# Reading a minibinder's interface with YiaC

A tyrosine on one strand of the peptidyl-lysine N-acetyltransferase YiaC lies where three parts of a 94-residue minibinder meet: its second helix, its third helix and its C-terminal loop.

The target sequence: MIRPFKVQDADLIMKLWLETNVSAHSFINADYWRNNYDSVKEMLPDATLYIYEENNVVQGFIGLMNAYIAGMFVSQQFQSKGIGKKLLDHAKAENSNLILHVYKKNEHAVHFYLREGFVINHEQTDEKTGEIELEMTWISRNRNRNEHE

The starting binder: MTQKELRKKIREVIEEAQEVYRRIRDPGQSEEDRRRDKREWIRLLRELIAYISALQLKEADEGPDKDEEDREYVKRLIRELDAARREVMPWEQN

Predicted starting complex, target first:
């Protein structure tokens, strides 16, 4: 079940944020994520956050700034259960287009977004990490077509 | 708003965001002022995303307009700002 973020969730989602980023980005020194932990936590109130929770267990979340997906995170033990798609479908219901960045070497995430209808617009080297990052976008196919006109 | 008007707004927001980013990087700034400037930068980023989103939808509906040079200039400005975005908001995907 998807619900809005509550301030009580902050420590839990930050733990999830750190663990999933370290796990997904073995090609980036884990200290990069640890060094950004406090900065990300401080910025939580500035984002729109939705939580996937089932059986009183937080299993993932998505953070947005308007049409920009700042991040989507699913706990390792609950991956491959369609939680990412449910979170993304929630974002798609609220937006006519979506924009995100994802490291090229995070192949699992890249393949997921391609399956979900995103296209790669551009790639650019992230100078902080030396890694190639992809900009991916999605535009809703649900146009207002009125066949009864 | 036309595509040209949206690109103008994007350029204006980027110019303002670059100025705020320079203040954030100033080592002489107090931590309180830096936090205030980070919040301002985030506000500008939201505004920028709204204009970029609107431009993408308008291009999808109308096709790109004839001003290829300005379209490419604005794309370059957005990409140059992406490094600052990552430094101020270092979220990422899983």
């Amino acid at each position: 079940m998807i619900r809005p973020f509550k301030v009580q969730d902050a420590d839990l989602i930050m733990k999830l944020w750190l663990e999933t980023n370290v796990s997904a980005h073995s090609f980036i020194n884990a200290d990069y994520w640890r060094n950004n932990y406090d900065s990300v936590k401080e910025m939580l109130p500035d984002a729109t956050l939705y939580i996937y929770e089932e059986n009183n267990v937080v299993q993932g979340f998505i953070g947005l700034m308007n049409a920009y997906i700042a991040g989507m995170f699913v706990s390792q033990q609950f991956q491959s259960k369609g939680i990412g798609k449910k979170l993304l479908d929630h974002a798609k219901a609220e937006n006519s287009n979506l924009i995100l960045h994802v490291y090229k070497k995070n192949e699992h995430a890249v393949h997921f977004y391609l399956r979900e209808g995103f296209v790669i617009n551009h790639e650019q080297t992230d100078e902080k990490t030396g890694e190639i990052e992809l900009e991916m976008t999605w535009i809703s196919r649900n146009r207002n077509r009125n066949e009864h006109e | 708003m036309t595509q040209k008007e949206l690109r103008k707004k994007i350029r204006e927001v980027i110019e303002e965001a670059q100025e705020v980013y320079r203040r954030i990087r100033d080592p002489g700034q107090s931590e309180e002022d830096r936090r205030r400037d980070k919040r301002e930068w985030i506000r500008l980023l939201r505004e920028l995303i709204a204009y970029i989103s609107a431009l993408q939808l308008k291009e999808a509906d109308e096709g790109p307009d004839k001003d290829e040079e300005d379209r490419e200039y604005v794309k370059r400005l957005i990409r140059e700002l992406d490094a600052a975005r990552r430094e101020v908001m270092p979220w990422e995907q899983n």

That tyrosine, target Tyr68, touches binder Ile49, Arg85 and Met89. Each trial makes one substitution in the incumbent, the best binder so far, and is judged against it. All structures and binding changes here are computational predictions, not experimental observations.

## 1. p.Arg46Lys

According to the structural model, p.Arg46Lys increases binding to the target. On binder helix 2, both residues hydrogen-bond to the backbone of target Asp46 and, through their own backbone, to target Asn66. Lysine also rests against target Asp46 and Met65, suggesting that its slimmer tip fits better while keeping a positive charge near the acid. Although the binder's loop loses some contacts, this variant becomes the incumbent.

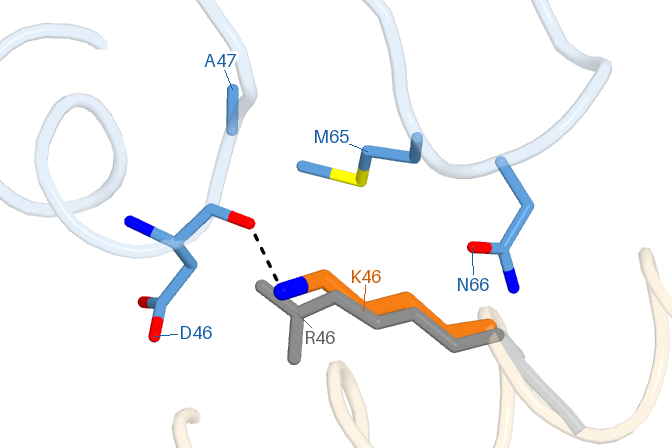
The p.Arg46Lys site, with the old side chain in gray, the new one in orange, and target Asp46, Met65 and Asn66 in blue. Here and below, any dashes link polar atoms that lie close in one sampled model; the text goes by what most predictions agree on, which may be fewer bonds.

## 2. p.Arg35Lys

The short version for p.Arg35Lys: likely no change. Arg35, on binder helix 2, forms a salt bridge with target Glu42, whereas lysine finds no lasting partner. The bridge apparently contributes little, as is common for charge pairs exposed to water. The incumbent stays.

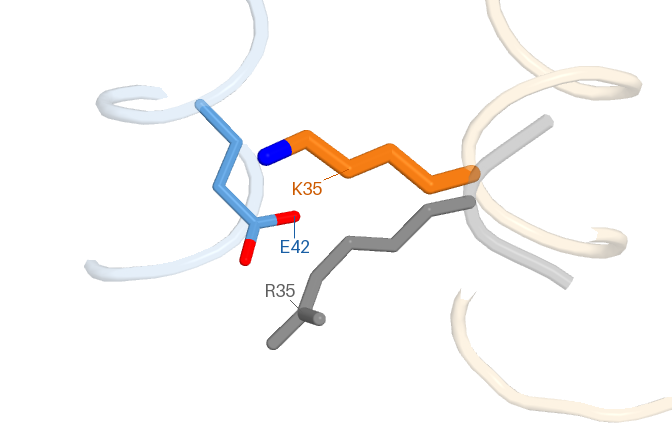
Binder p.Arg35Lys beside target Glu42.

## 3. p.Ser53His

As long as p.Ser53His is included, the binder is expected to fall far short of the incumbent. Ser53, on binder helix 2, hydrogen-bonds to target Asn97 through both backbone and side chain. Histidine bonds to target Ser96 and Asn97, but the backbone bond disappears, and binder Leu57 loses touch with both residues. The larger ring may hold the helix away from the surface. Serine is retained.

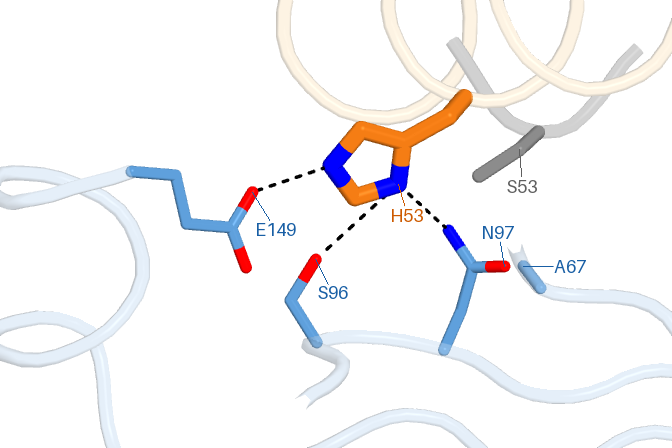
Binder p.Ser53His with target Ala67, Ser96 and Asn97.

## 4. p.Lys46Glu

According to the model, p.Lys46Glu sharply decreases binding. Glutamate keeps the contacts with target Met65 and Asn66 but loses those with target Asp46. Binder Ile42 and Leu57, on the same helix, also lose contacts. Repulsion between the two acids is a plausible cause, and lysine stays.

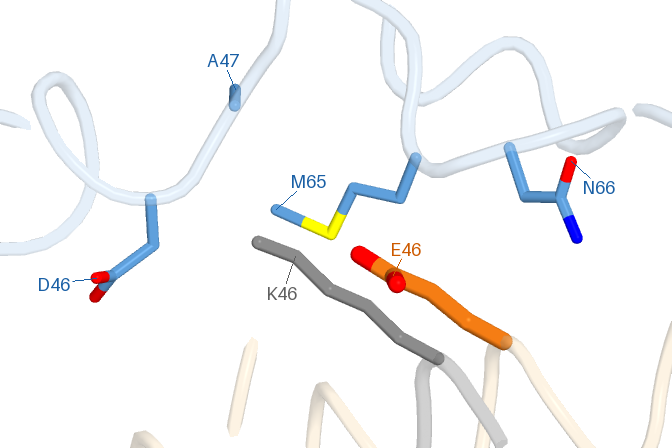
Binder p.Lys46Glu with target Asp46, Met65 and Asn66.

## 5. p.Asn94Ser

For p.Asn94Ser, the short version is no predicted change. The binder's last residue keeps its backbone-to-backbone hydrogen bond with target Met72. Serine adds bonds to the backbones of target Met72 and Val74 and touches target Thr20 and Phe73. The contacts do not explain why these additions bring no gain. The incumbent keeps asparagine.

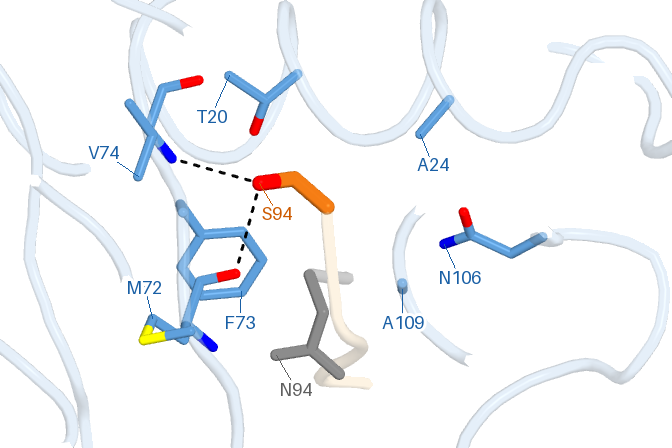
Binder p.Asn94Ser among target Thr20, Met72, Phe73 and Val74.

## 6. p.Lys46Asn

With p.Lys46Asn included, the binder is predicted to underperform the incumbent. Like glutamate, asparagine holds on to target Met65 and Asn66 but lets go of target Asp46. The penalty is smaller than glutamate's, which fits a short, neutral side chain that gives up attraction without adding repulsion. Lysine remains.

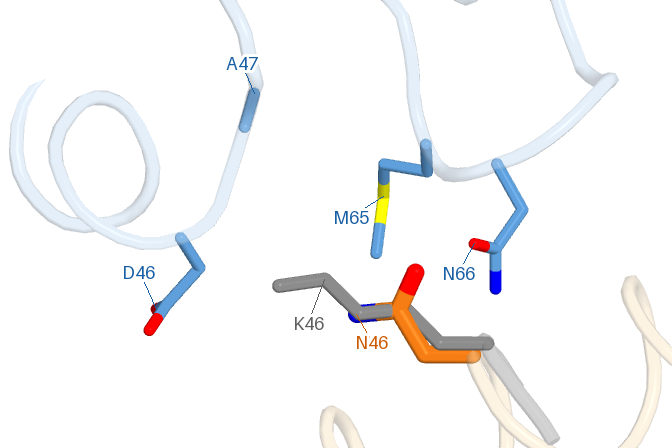
Binder p.Lys46Asn with target Asp46, Met65 and Asn66.

## 7. p.Pro90Val

In the structural model, p.Pro90Val leaves binding essentially unaffected. Pro90, in the binder's loop, lies against target Asn36 and Val40. Valine keeps the first contact and trades the second for target Tyr32 and Trp33. One compact, nonpolar residue seems able to replace another here, but the incumbent is unchanged.

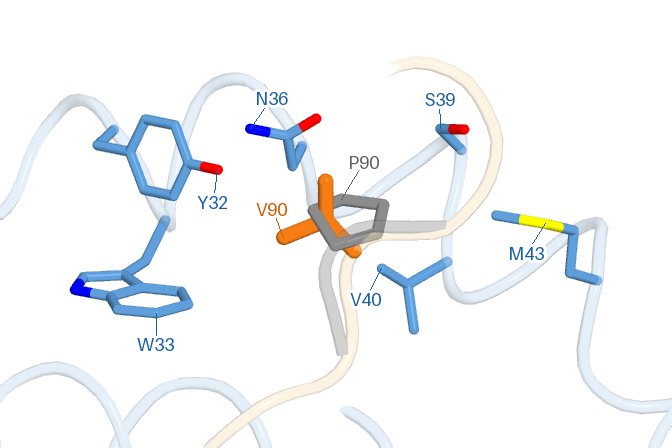
Binder p.Pro90Val near target Tyr32, Trp33, Asn36 and Val40.

## 8. p.Lys46Tyr

The short version for p.Lys46Tyr: much worse predicted binding. Lysine engages target Asp46, Met65 and Asn66, but the model cannot place the tyrosine variant reliably, so its contacts are unknown. A bulky, uncharged ring may be a poor substitute for a flexible cation here. The substitution is not kept.

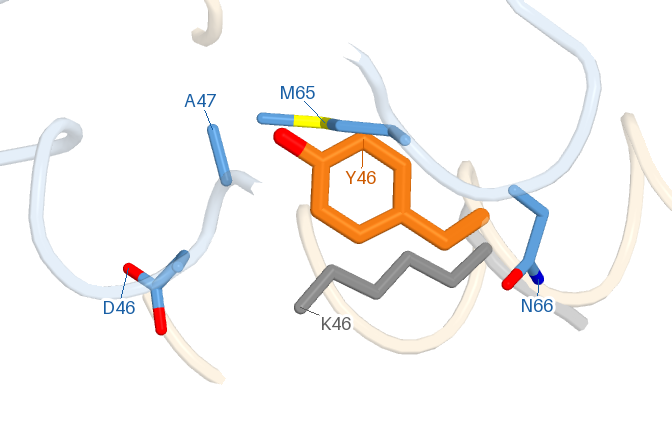
The p.Lys46Tyr variant laid onto the incumbent's pose, with target Asp46, Met65 and Asn66.

## 9. p.Pro90Tyr

As long as it carries p.Pro90Tyr, the binder is expected to trail the incumbent. Tyrosine keeps target Asn36, leaves target Val40 and meets target Tyr32 and Ser39, while nearby binder residues gain contacts. Valine also leaves target Val40, without penalty, so that loss alone is no explanation. The ring's bulk may be responsible, though the contacts do not settle it. Proline stays.

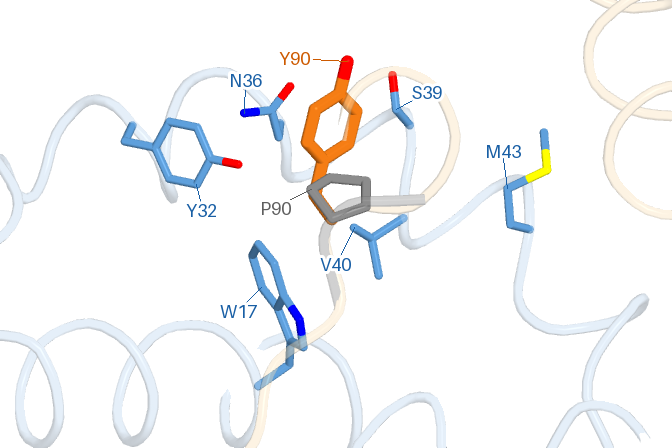
Binder p.Pro90Tyr near target Tyr32, Asn36, Ser39 and Val40.

## 10. p.Asn94Gln

According to the model, p.Asn94Gln leaves binding about the same. The longer amide preserves the backbone hydrogen bond with target Met72 and adds nothing. Together with the serine result, this suggests that the binder's last position works mainly through its backbone. Asparagine remains.

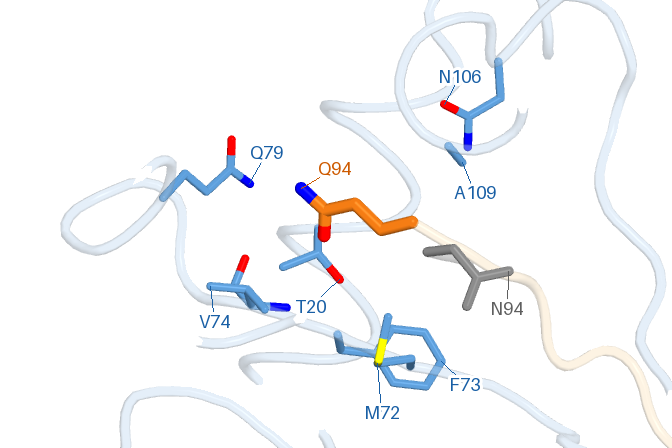
Binder p.Asn94Gln among target Thr20, Met72, Phe73 and Val74.

## 11. p.Glu92Gly

The prediction for p.Glu92Gly, in short: likely better binding. Glu92, in the binder's loop, leans on target Trp33 and Tyr103 and shares a backbone hydrogen bond with target Ala70, but it also sits near the like charge of target Glu133. Glycine only grazes the surface. Meanwhile, binder Gln93 regains contacts with target Met72 and Val102, and binder Asp82 bonds to target Gln124.

Relief of repulsion, a more flexible backbone, or both may outweigh the lost contacts. This variant, carrying Lys46 and Gly92, becomes the incumbent.

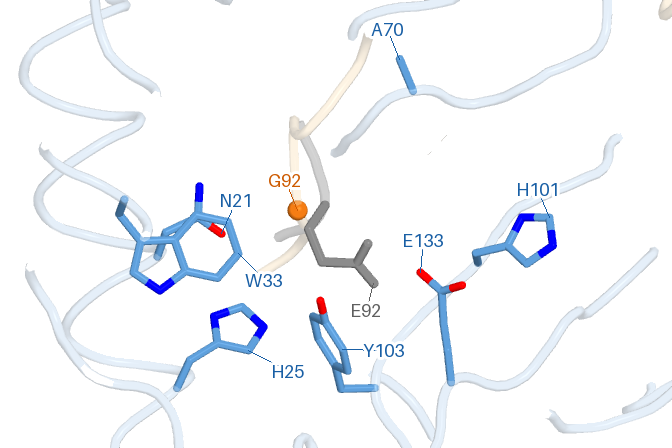
Binder p.Glu92Gly with target Trp33, Ala70, Tyr103 and Glu133.

## 12. p.Arg39Lys

With p.Arg39Lys included, the binder is predicted to track the incumbent closely. Arg39, on binder helix 2, scarcely reaches target Asp46, while lysine forms a salt bridge with it. The cost of pulling both charges partly out of water may cancel their attraction. Arginine stays.

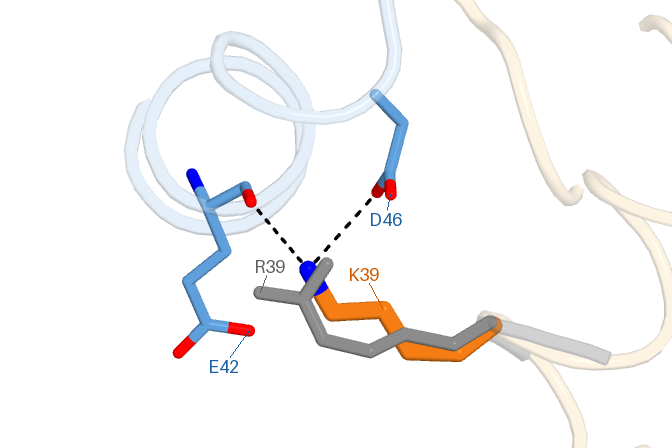
Binder p.Arg39Lys beside target Glu42 and Asp46.

## 13. p.Gln93Val

According to the structural model, p.Gln93Val decreases binding. In the binder's loop, Gln93 hydrogen-bonds to target Tyr113 and the backbone of target Met72, while its own backbone bonds to target Asn21, His25 and Asn106. Valine touches target His101 and Tyr113 but makes none of these bonds. The site appears to want glutamine's reach and polar tip, and the incumbent keeps it.

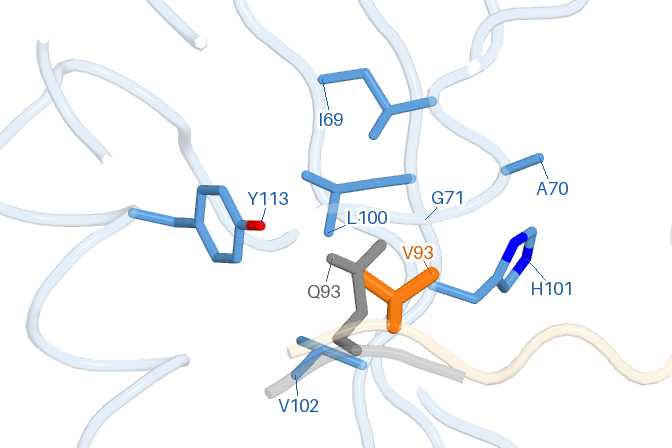
Binder p.Gln93Val among target Gly71, His101, Val102 and Tyr113.

## 14. p.Ile52Lys

The short version for p.Ile52Lys: worse predicted binding. Ile52, on binder helix 2, just brushes target Ile99. Lysine settles against it and forms a salt bridge with target Glu135, and binder Glu87 gains contact with target Lys128. However, binder Ser53 loses its backbone bond to target Asn97, and binder Asp82 its bond to target Gln124. Accommodating lysine may shift the helices unfavorably, and isoleucine is retained.

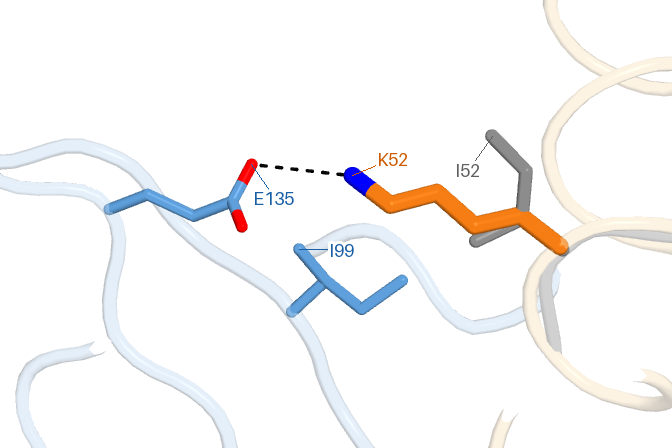
Binder p.Ile52Lys with target Ile99 and Glu135.

## 15. p.Leu45Phe

As long as p.Leu45Phe is included, the binder is expected to outbind the incumbent. Leu45, on binder helix 2, makes no persistent contact with the target, whereas phenylalanine reaches target Tyr68. Binder Trp91 also gains contact with target Gly63. The larger, aromatic side chain probably extends the nonpolar cluster around the tyrosine. This substitution is carried forward.

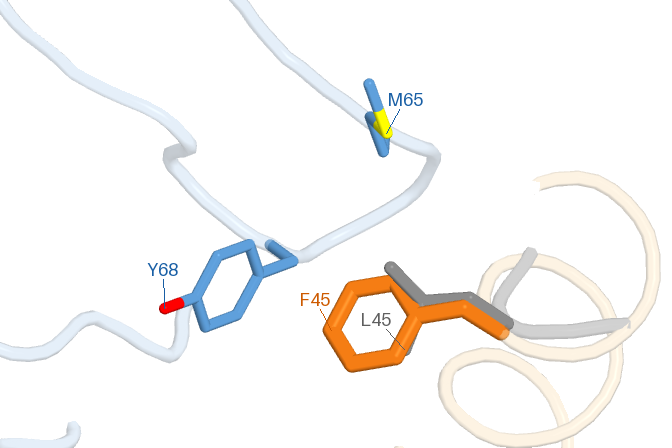
Binder p.Leu45Phe beside target Met65 and Tyr68.

## The resulting design

The best design overall combines p.Leu45Phe, p.Arg46Lys and p.Glu92Gly. It is predicted to bind far better than the starting binder, and its interface is modelled with confidence.

Its sequence: MTQKELRKKIREVIEEAQEVYRRIRDPGQSEEDRRRDKREWIRLFKELIAYISALQLKEADEGPDKDEEDREYVKRLIRELDAARREVMPWGQN

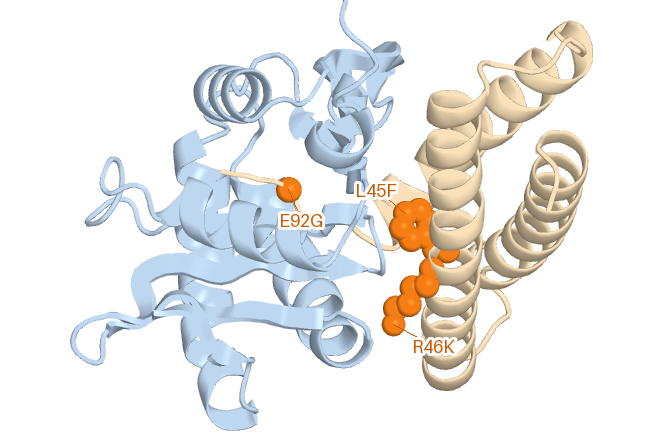
The whole complex, with the target in pale blue, the binder in pale orange and the side chains that differ from the start as orange spheres.

## What YiaC wants from a binder

On binder helix 2, the predictions favor phenylalanine at 45 against target Tyr68, lysine at 46 beside target Asp46, and a small polar serine at 53 next to target Asn97. In the binder's loop, they favor a compact residue at 90, glycine over glutamate at 92, and a hydrogen-bonding glutamine at 93. Binder Met89 and Trp91 supply nonpolar contacts, and binder Arg85 and Arg86 pair with target acids, although no trial tests these four.

Binder positions 35, 39 and 94 tolerate the substitutions tried. The predictions disfavor an acid, a short amide or an aromatic ring at 46, lysine at 52, bulky rings at 53 and 90, and a short nonpolar residue at 93.